# A helical minibinder against a bacterial ABM domain protein

A phenylalanine on one of the target's helices marked the site, in a hydrophobic patch beside a strand carrying neighbouring glutamates. The target was a bacterial ABM domain-containing protein, and the binder was a 65-residue helical design. Nothing was tested at the bench: all structures and effects on binding were predictions.

Target sequence: MHARTSVLELAVFTVKPEARADMPILRMQLRAVIAQFPGLIDYQPFSPMDGDDRFVDIAHWQDLASAQAVAQAFAEGDARFAPYMAAIEELQLMQHFLPG

Starting binder: MLSERAKELLRIMKRPKDRIDELEERLEKAEEEGDEEAASNARTEIKVAEAFLRMYIRWYEEEVQ

Predicted complex (target, then binder):
Amino acid sequence: MHARTSVLELAVFTVKPEARADMPILRMQLRAVIAQFPGLIDYQPFSPMDGDDRFVDIAHWQDLASAQAVAQAFAEGDARFAPYMAAIEELQLMQHFLPG
Amino acid sequence: MLSERAKELLRIMKRPKDRIDELEERLEKAEEEGDEEAASNARTEIKVAEAFLRMYIRWYEEEVQ
Repeated sequence: MHARTSVLELAVFTVKPEARADMPILRMQLRAVIAQFPGLIDYQPFSPMDGDDRFVDIAHWQDLASAQAVAQAFAEGDARFAPYMAAIEELQLMQHFLPG
Repeated sequence: MLSERAKELLRIMKRPKDRIDELEERLEKAEEEGDEEAASNARTEIKVAEAFLRMYIRWYEEEVQ
């Protein structure tokens, strides 16, 4: 039996003011896109507290290669990510983490 | 005279620039230690930061034409 080391993907970002109301729809679309990539375990979106403007996306991937493949497609401008990327105003953090 | 949007784009460009510098240091250390997984991850995170930097530059150019 081969053990896989899962990888957490954490993104912290702000969105354009005009995109804020669309975020539930944009996140539903993003979920469908990332589900097409191998190795997605879970996706958990978070919205800002009242008086804040930061959004958080958390995804768990089965291994580092899976997490890297989706990040690479995103970085290369895969059209499936274009609506989500266009909504972002400032990416404050995108980072991979190992289990604790 | 720069618009408020152009000024904001210049401000937000600073974060990916700084992130790339941090990640390049992390990549160098990983390569010196022979840690291929850390090096591969650093390269991936650099590509994400570079994609955002390119996007901000494009938006800035469109704004100021």

At the start, the binder's second helix set Val48 and Phe52 against that phenylalanine, Phe74, while its first helix faced target Glu89 and Glu90. Each mutant of the binder was compared with the parent sequence, meaning the best design up to that point.

## 1. Glu37 to Ile, Val48 to Phe

Changing Glu37 to Ile and Val48 to Phe was predicted to be strongly deleterious. Glu37 had rested on target Leu64, and Val48 on target Ala71, Phe74 and Met94. The mutant could not be placed reliably on the target, so crowding by the larger ring was only a possible explanation.

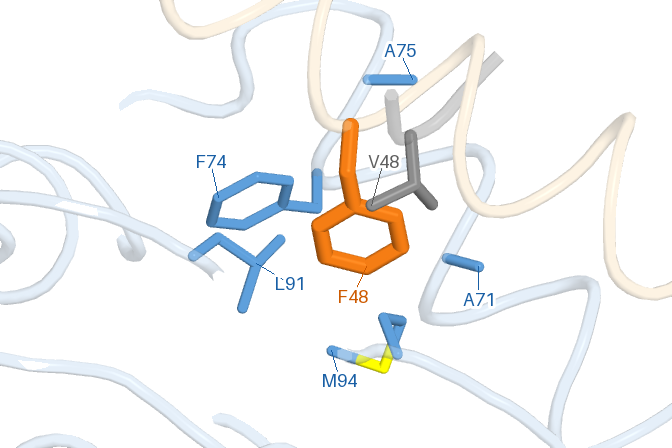
Val48 to Phe beside target Ala71, Phe74 and Met94, with the old side chain gray, the new one orange and target residues blue. Here and below, any dashes link polar atoms that lie close in one sampled model; the discussion ignores those that don't recur across predictions.

## 2. Arg11 to Lys, Ile12 to Arg

With Arg11 to Lys and Ile12 to Arg, predicted affinity rose, and both edits were carried forward. Position 11 gave up its salt bridge to target Glu90. Arg12 lay against target Glu89 and Glu90 as isoleucine had, but added a salt bridge to Glu89 and a hydrogen bond to its backbone. These gains plausibly outweighed the loss.

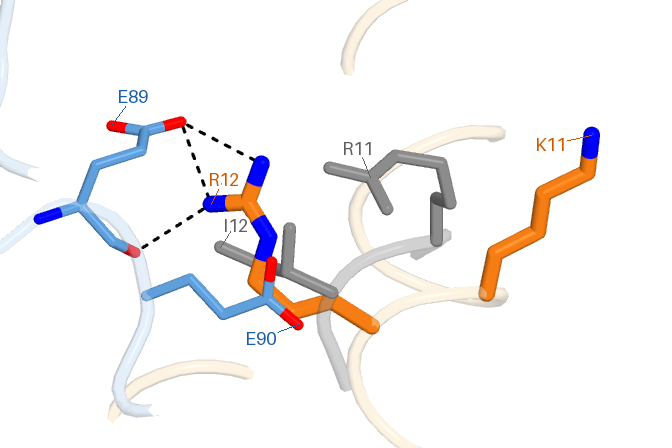
Ile12 to Arg and Arg11 to Lys, with target Glu89 and Glu90.

## 3. Asn41 to Glu, Trp59 to Arg

The mutant combining Asn41 to Glu and Trp59 to Arg was superior by the score and became the parent sequence. Position 41 kept its hydrogen bond to target His96, left Leu64 and bonded to Gln68. Trp59 had leaned on target Lys16. Arg59 sat near that like charge, but formed a salt bridge with target Glu89 and hydrogen bonds to the backbone of Ala86 and Ile88. Either edit could have supplied the gain.

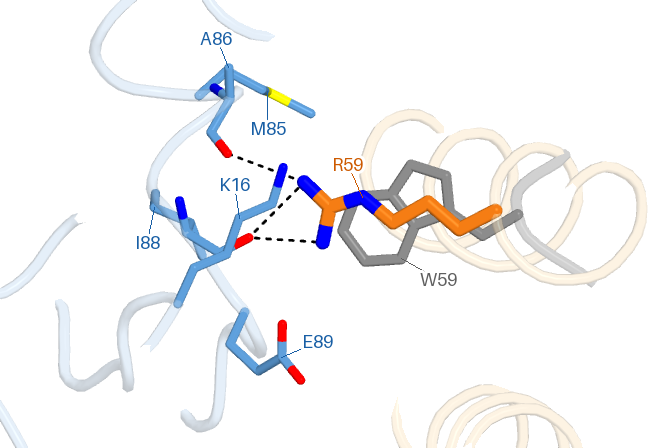
Trp59 to Arg among target Lys16, Ala86, Ile88 and Glu89.

## 4. Glu41 to Gly, Glu45 to Pro

Predicted affinity fell with Glu41 to Gly and Glu45 to Pro. Glycine lost the hydrogen bonds to target Gln68 and His96, while proline removed a faint contact with the target's strand. Both residues also tend to destabilize helices, which may have contributed.

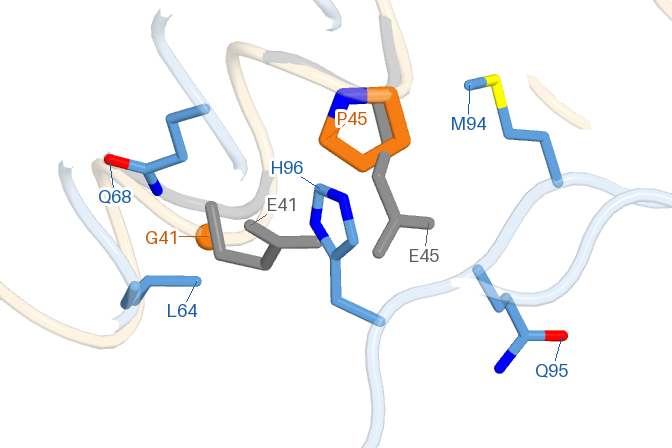
Glu41 to Gly and Glu45 to Pro, opposite target Gln68, Gln95 and His96.

## 5. Arg5 to Gln, Arg12 to Glu, Arg19 to Trp, Phe52 to Val

Together, Arg5 to Gln, Arg12 to Glu, Arg19 to Trp and Phe52 to Val made binding far less likely, by the model. The salt bridges from binder positions 5 and 12 vanished, and Glu12 put negative charge beside target Glu89. Val52 still reached target Phe74 but no longer Met85, Ile88 or Leu91. Trp19 gained packing against target Leu91 and Met94, but repulsion and an underfilled hydrophobic patch probably counted for more.

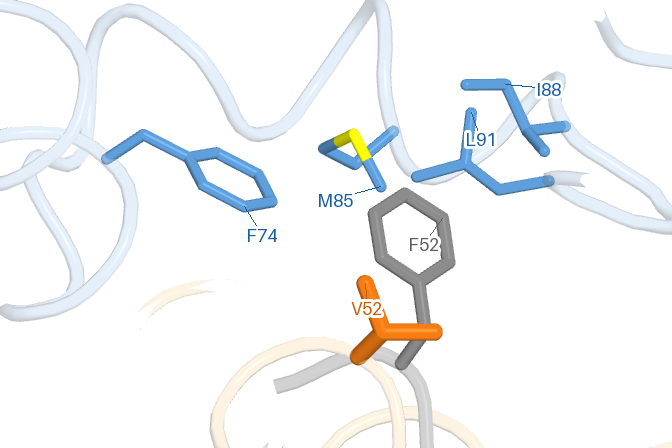
Phe52 to Val with target Phe74, Met85, Ile88 and Leu91.

## 6. Arg12 to Asn, Tyr56 to His

Arg12 to Asn with Tyr56 to His was predicted to be neutral, and the parent sequence stayed. Asn12 replaced the salt bridges to the target's glutamates with a hydrogen bond to Glu89. His56 only grazed the strand, losing tyrosine's hydrogen bond to the backbone of target Leu91. The contacts did not explain why these losses cost so little.

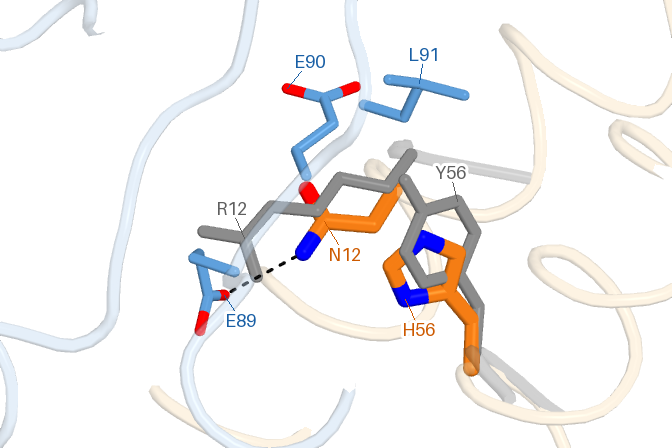
Arg12 to Asn and Tyr56 to His, along target Glu89, Glu90 and Leu91.

## 7. Glu37 to Arg, Arg54 to Met

Predicted affinity held about level after Glu37 to Arg and Arg54 to Met, so neither was kept. Arg37 retained contact with target Leu64 and also reached Leu98, whereas Met54 lost a hydrogen bond to the backbone of target Ala75. The effects may have cancelled, or both may have been small.

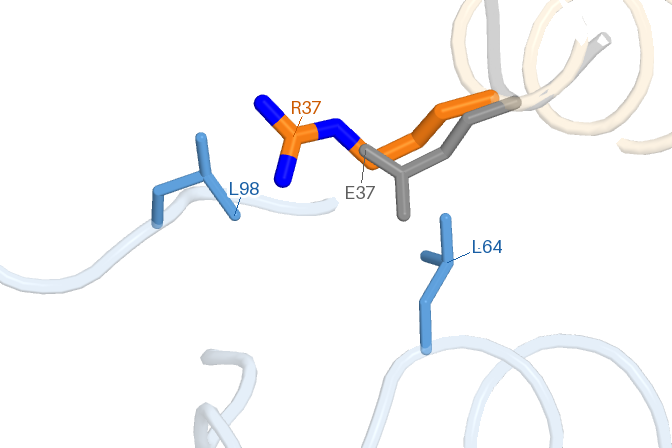
Glu37 to Arg near target Leu64 and Leu98.

## 8. Val48 to Leu, Tyr56 to Leu

The mutant with Val48 to Leu and Tyr56 to Leu was far inferior by the score. Leu48 touched target Ala75 as well as valine's partners Ala71 and Met94, though extra contact in a tight space can mean crowding. Leu56 lost the packing against target Glu90 and the bond to the Leu91 backbone. This mutant alone could not separate the two effects.

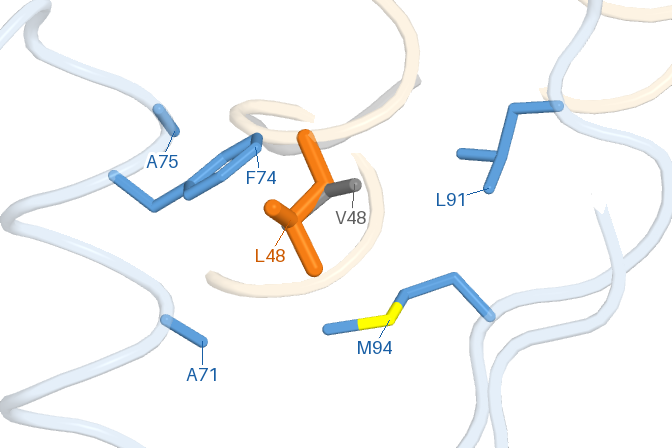
Val48 to Leu amid target Ala71, Phe74, Ala75 and Met94.

## 9. Arg5 to Lys, Pro16 to Met, Arg19 to Tyr, Glu41 to Asn

The set of Arg5 to Lys, Pro16 to Met, Arg19 to Tyr and Glu41 to Asn was predicted to be beneficial, and all entered the parent sequence. Met16 reached target Leu91, where proline had made no lasting contact, and may also have steadied the first helix. Arg19 had simply rested on target Gln95; Tyr19 hydrogen-bonded to it and to the Met94 backbone, and lay against Leu93.

The restored Asn41 regained target Leu64 and kept the bond to His96, while Lys5 lost a salt bridge to target Glu89. Fuller coverage of the strand was a likely source of the gain, although no edit was isolated.

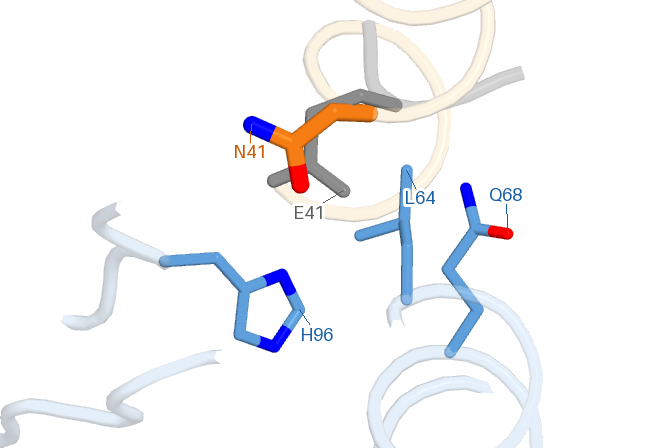
Glu41 to Asn with target Leu64, Gln68 and His96.

## 10. Arg12 to Lys, Tyr19 to Asn, Arg26 to His, Thr44 to Gln

By the model, Arg12 to Lys, Tyr19 to Asn, Arg26 to His and Thr44 to Gln left the design less likely to bind. Lys12 kept the salt bridge to target Glu89 but not to Glu90. Asn19 lost all of tyrosine's hold on the strand, and His26 lost a marginal contact. Gln44 touched target Gln68 and Ala71 without threonine's hydrogen bond. Losing the tyrosine was a plausible cause, though not the only one.

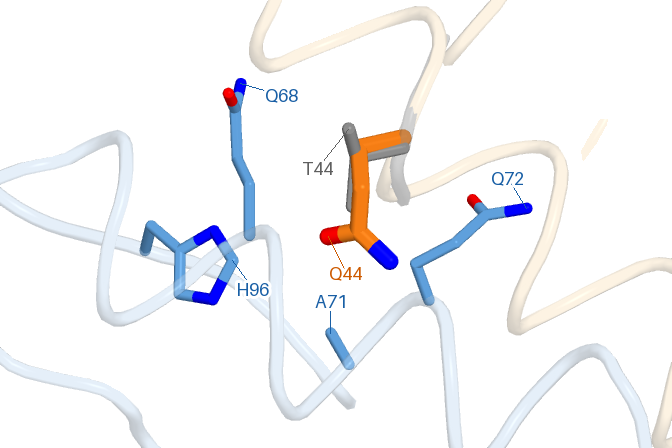
Thr44 to Gln beside target Gln68, Ala71, Gln72 and His96.

## 11. Arg15 to Leu, Arg26 to Ser

Arg15 to Leu and Arg26 to Ser lowered predicted affinity. Leucine could not keep the salt bridge to target Glu90, and binder Tyr19 slipped off target Leu93. Because Arg26 had only brushed target Gln95, the lost charge pair at position 15 seemed the likelier cause.

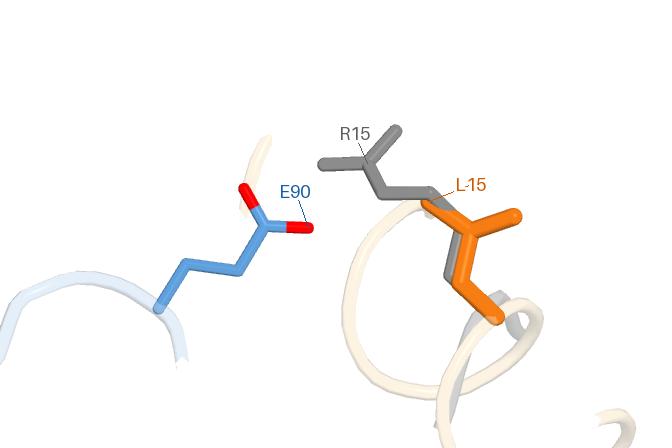
Arg15 to Leu opposite target Glu90.

## 12. Glu45 to Asn, Tyr56 to Ile

Pairing Glu45 to Asn with Tyr56 to Ile was predicted to be deleterious. Glu45 had lain against target Gln95 and bonded to the His96 backbone; the shorter asparagine bonded to that histidine's side chain instead. Ile56 made no lasting contact, and binder Thr44 lost its bond to target Gln68. The second helix may thus have been held more loosely.

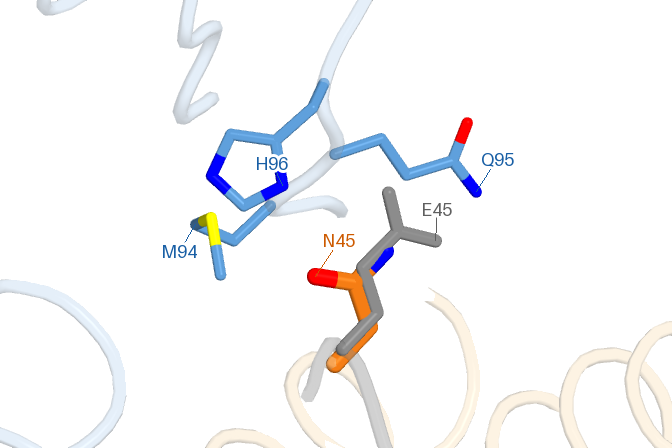
Glu45 to Asn along target Met94, Gln95 and His96.

## 13. Arg15 to Glu, Met16 to Val, Asn41 to Tyr, Arg59 to Gln

Predicted affinity fell steeply with Arg15 to Glu, Met16 to Val, Asn41 to Tyr and Arg59 to Gln. Glu15 turned a salt bridge with target Glu90 into a meeting of like charges, and Val16 fell short of target Leu91. Gln59 lost the backbone bonds to target Ala86 and Ile88. Tyr41 still met target Leu64 and His96, so the other edits offered the clearer explanations.

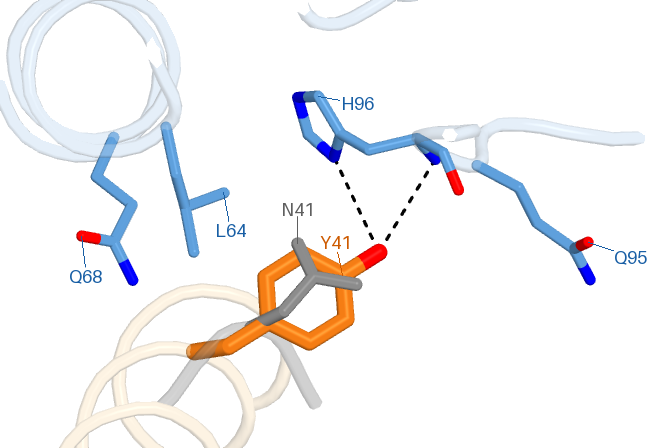
Asn41 to Tyr among target Leu64, Gln68, Gln95 and His96.

## 14. Lys47 to Met, Tyr56 to Arg

Lys47 to Met plus Tyr56 to Arg gave a mutant far inferior by the score. Met47 settled against target Gln72 and Ala75, which lysine had hardly reached. Arg56 bonded to the target backbone at Glu89 rather than Leu91, while binder Arg54 and Arg59 lost backbone bonds to target Ala75 and Ile88, respectively. Another arginine in this positive stretch may have disturbed its neighbours.

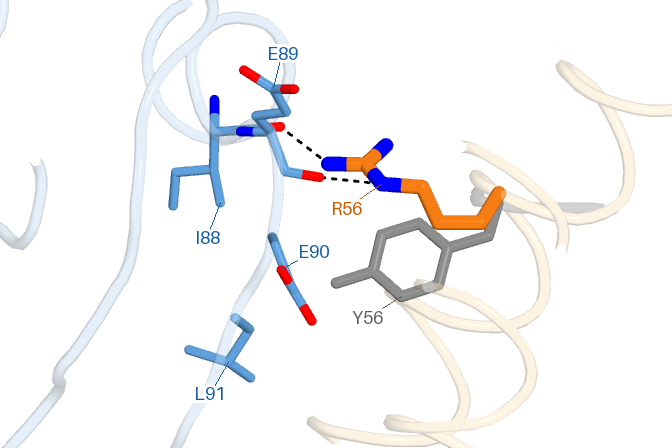
Tyr56 to Arg beside target Ile88, Glu89, Glu90 and Leu91.

## 15. Thr44 to Phe, Arg59 to Lys

After Thr44 to Phe and Arg59 to Lys, the design was much less likely to bind, by the model. Phe44 lay on target Gln68 and Gln72, but binder positions 40 and 44 both lost hydrogen bonds to Gln68. Lys59 stayed near target Lys16 without arginine's backbone bonds, suggesting that positive charge alone was no substitute for the branched guanidinium group.

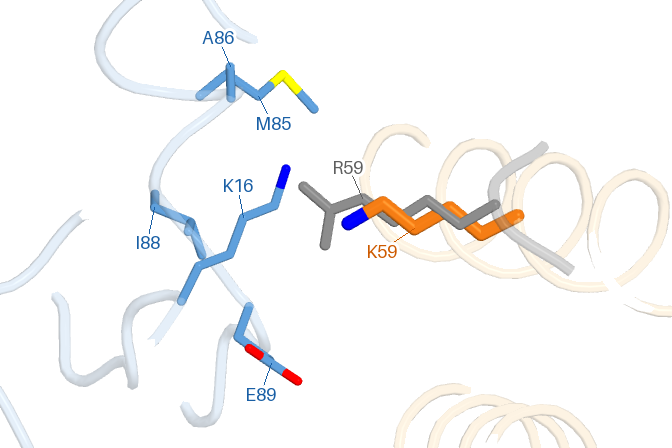
Arg59 to Lys with target Lys16, Ala86, Ile88 and Glu89.

## 16. Arg12 to Gln, Tyr56 to Leu

Combining Arg12 to Gln and Tyr56 to Leu was predicted to be neutral, leaving the parent sequence unchanged. Gln12 traded salt bridges for a hydrogen bond to target Glu89, and Leu56 lost the bond to the target's Leu91 backbone. Tolerance of Leu56 here pointed to Val48 to Leu as the main liability in mutant 8, though the backgrounds differed.

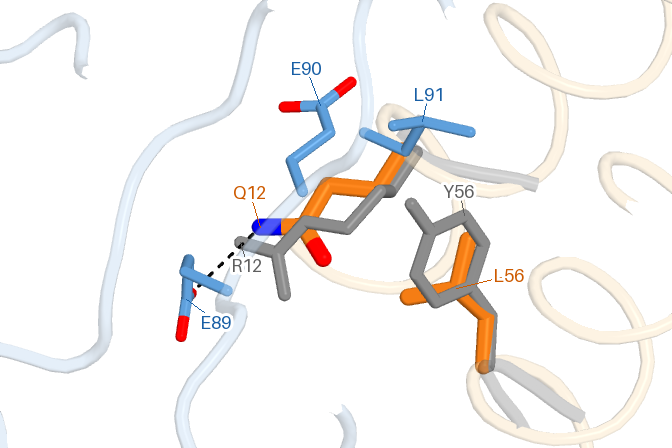
Arg12 to Gln and Tyr56 to Leu, facing target Glu89, Glu90 and Leu91.

## The final design and what the predictions favored

Mutant 9 was the best overall, far superior to the start by the score, with a confidently predicted interface. It carried Arg5 to Lys, Arg11 to Lys, Ile12 to Arg, Pro16 to Met, Arg19 to Tyr and Trp59 to Arg.

Final binder: MLSEKAKELLKRMKRMKDYIDELEERLEKAEEEGDEEAASNARTEIKVAEAFLRMYIRRYEEEVQ

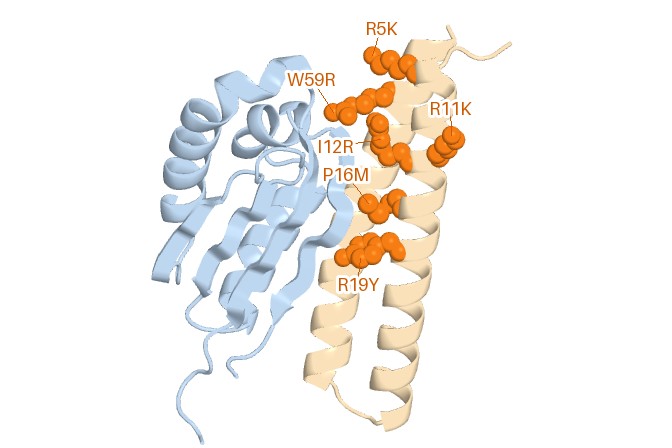
The final complex, with the target pale blue, the binder pale orange and side chains that differ from the start as orange spheres.

The predictions favored a hydrophobic centre, with the binder's small Val48 and large Phe52 against target Phe74. Along the target's strand they favored binder Arg15 opposite Glu90, Met16 on Leu91 and Tyr19 across Leu93 to Gln95. Arginine suited binder position 12, though neutral amides were tolerated, as were histidine and leucine at 56 in those same mutants. Around this centre, the preferred binder residues made hydrogen bonds: Asn41, Thr44 and Glu45 near target Gln68 and His96, and Arg59 to the target backbone.

Because edits always came in groups, the warnings remained inferences. The predictions disfavored acids facing target Glu89 and Glu90, added bulk at binder positions 44 and 48, a small residue at 52, arginine at 56, lysine or glutamine at 59, and glycine or proline within the second helix.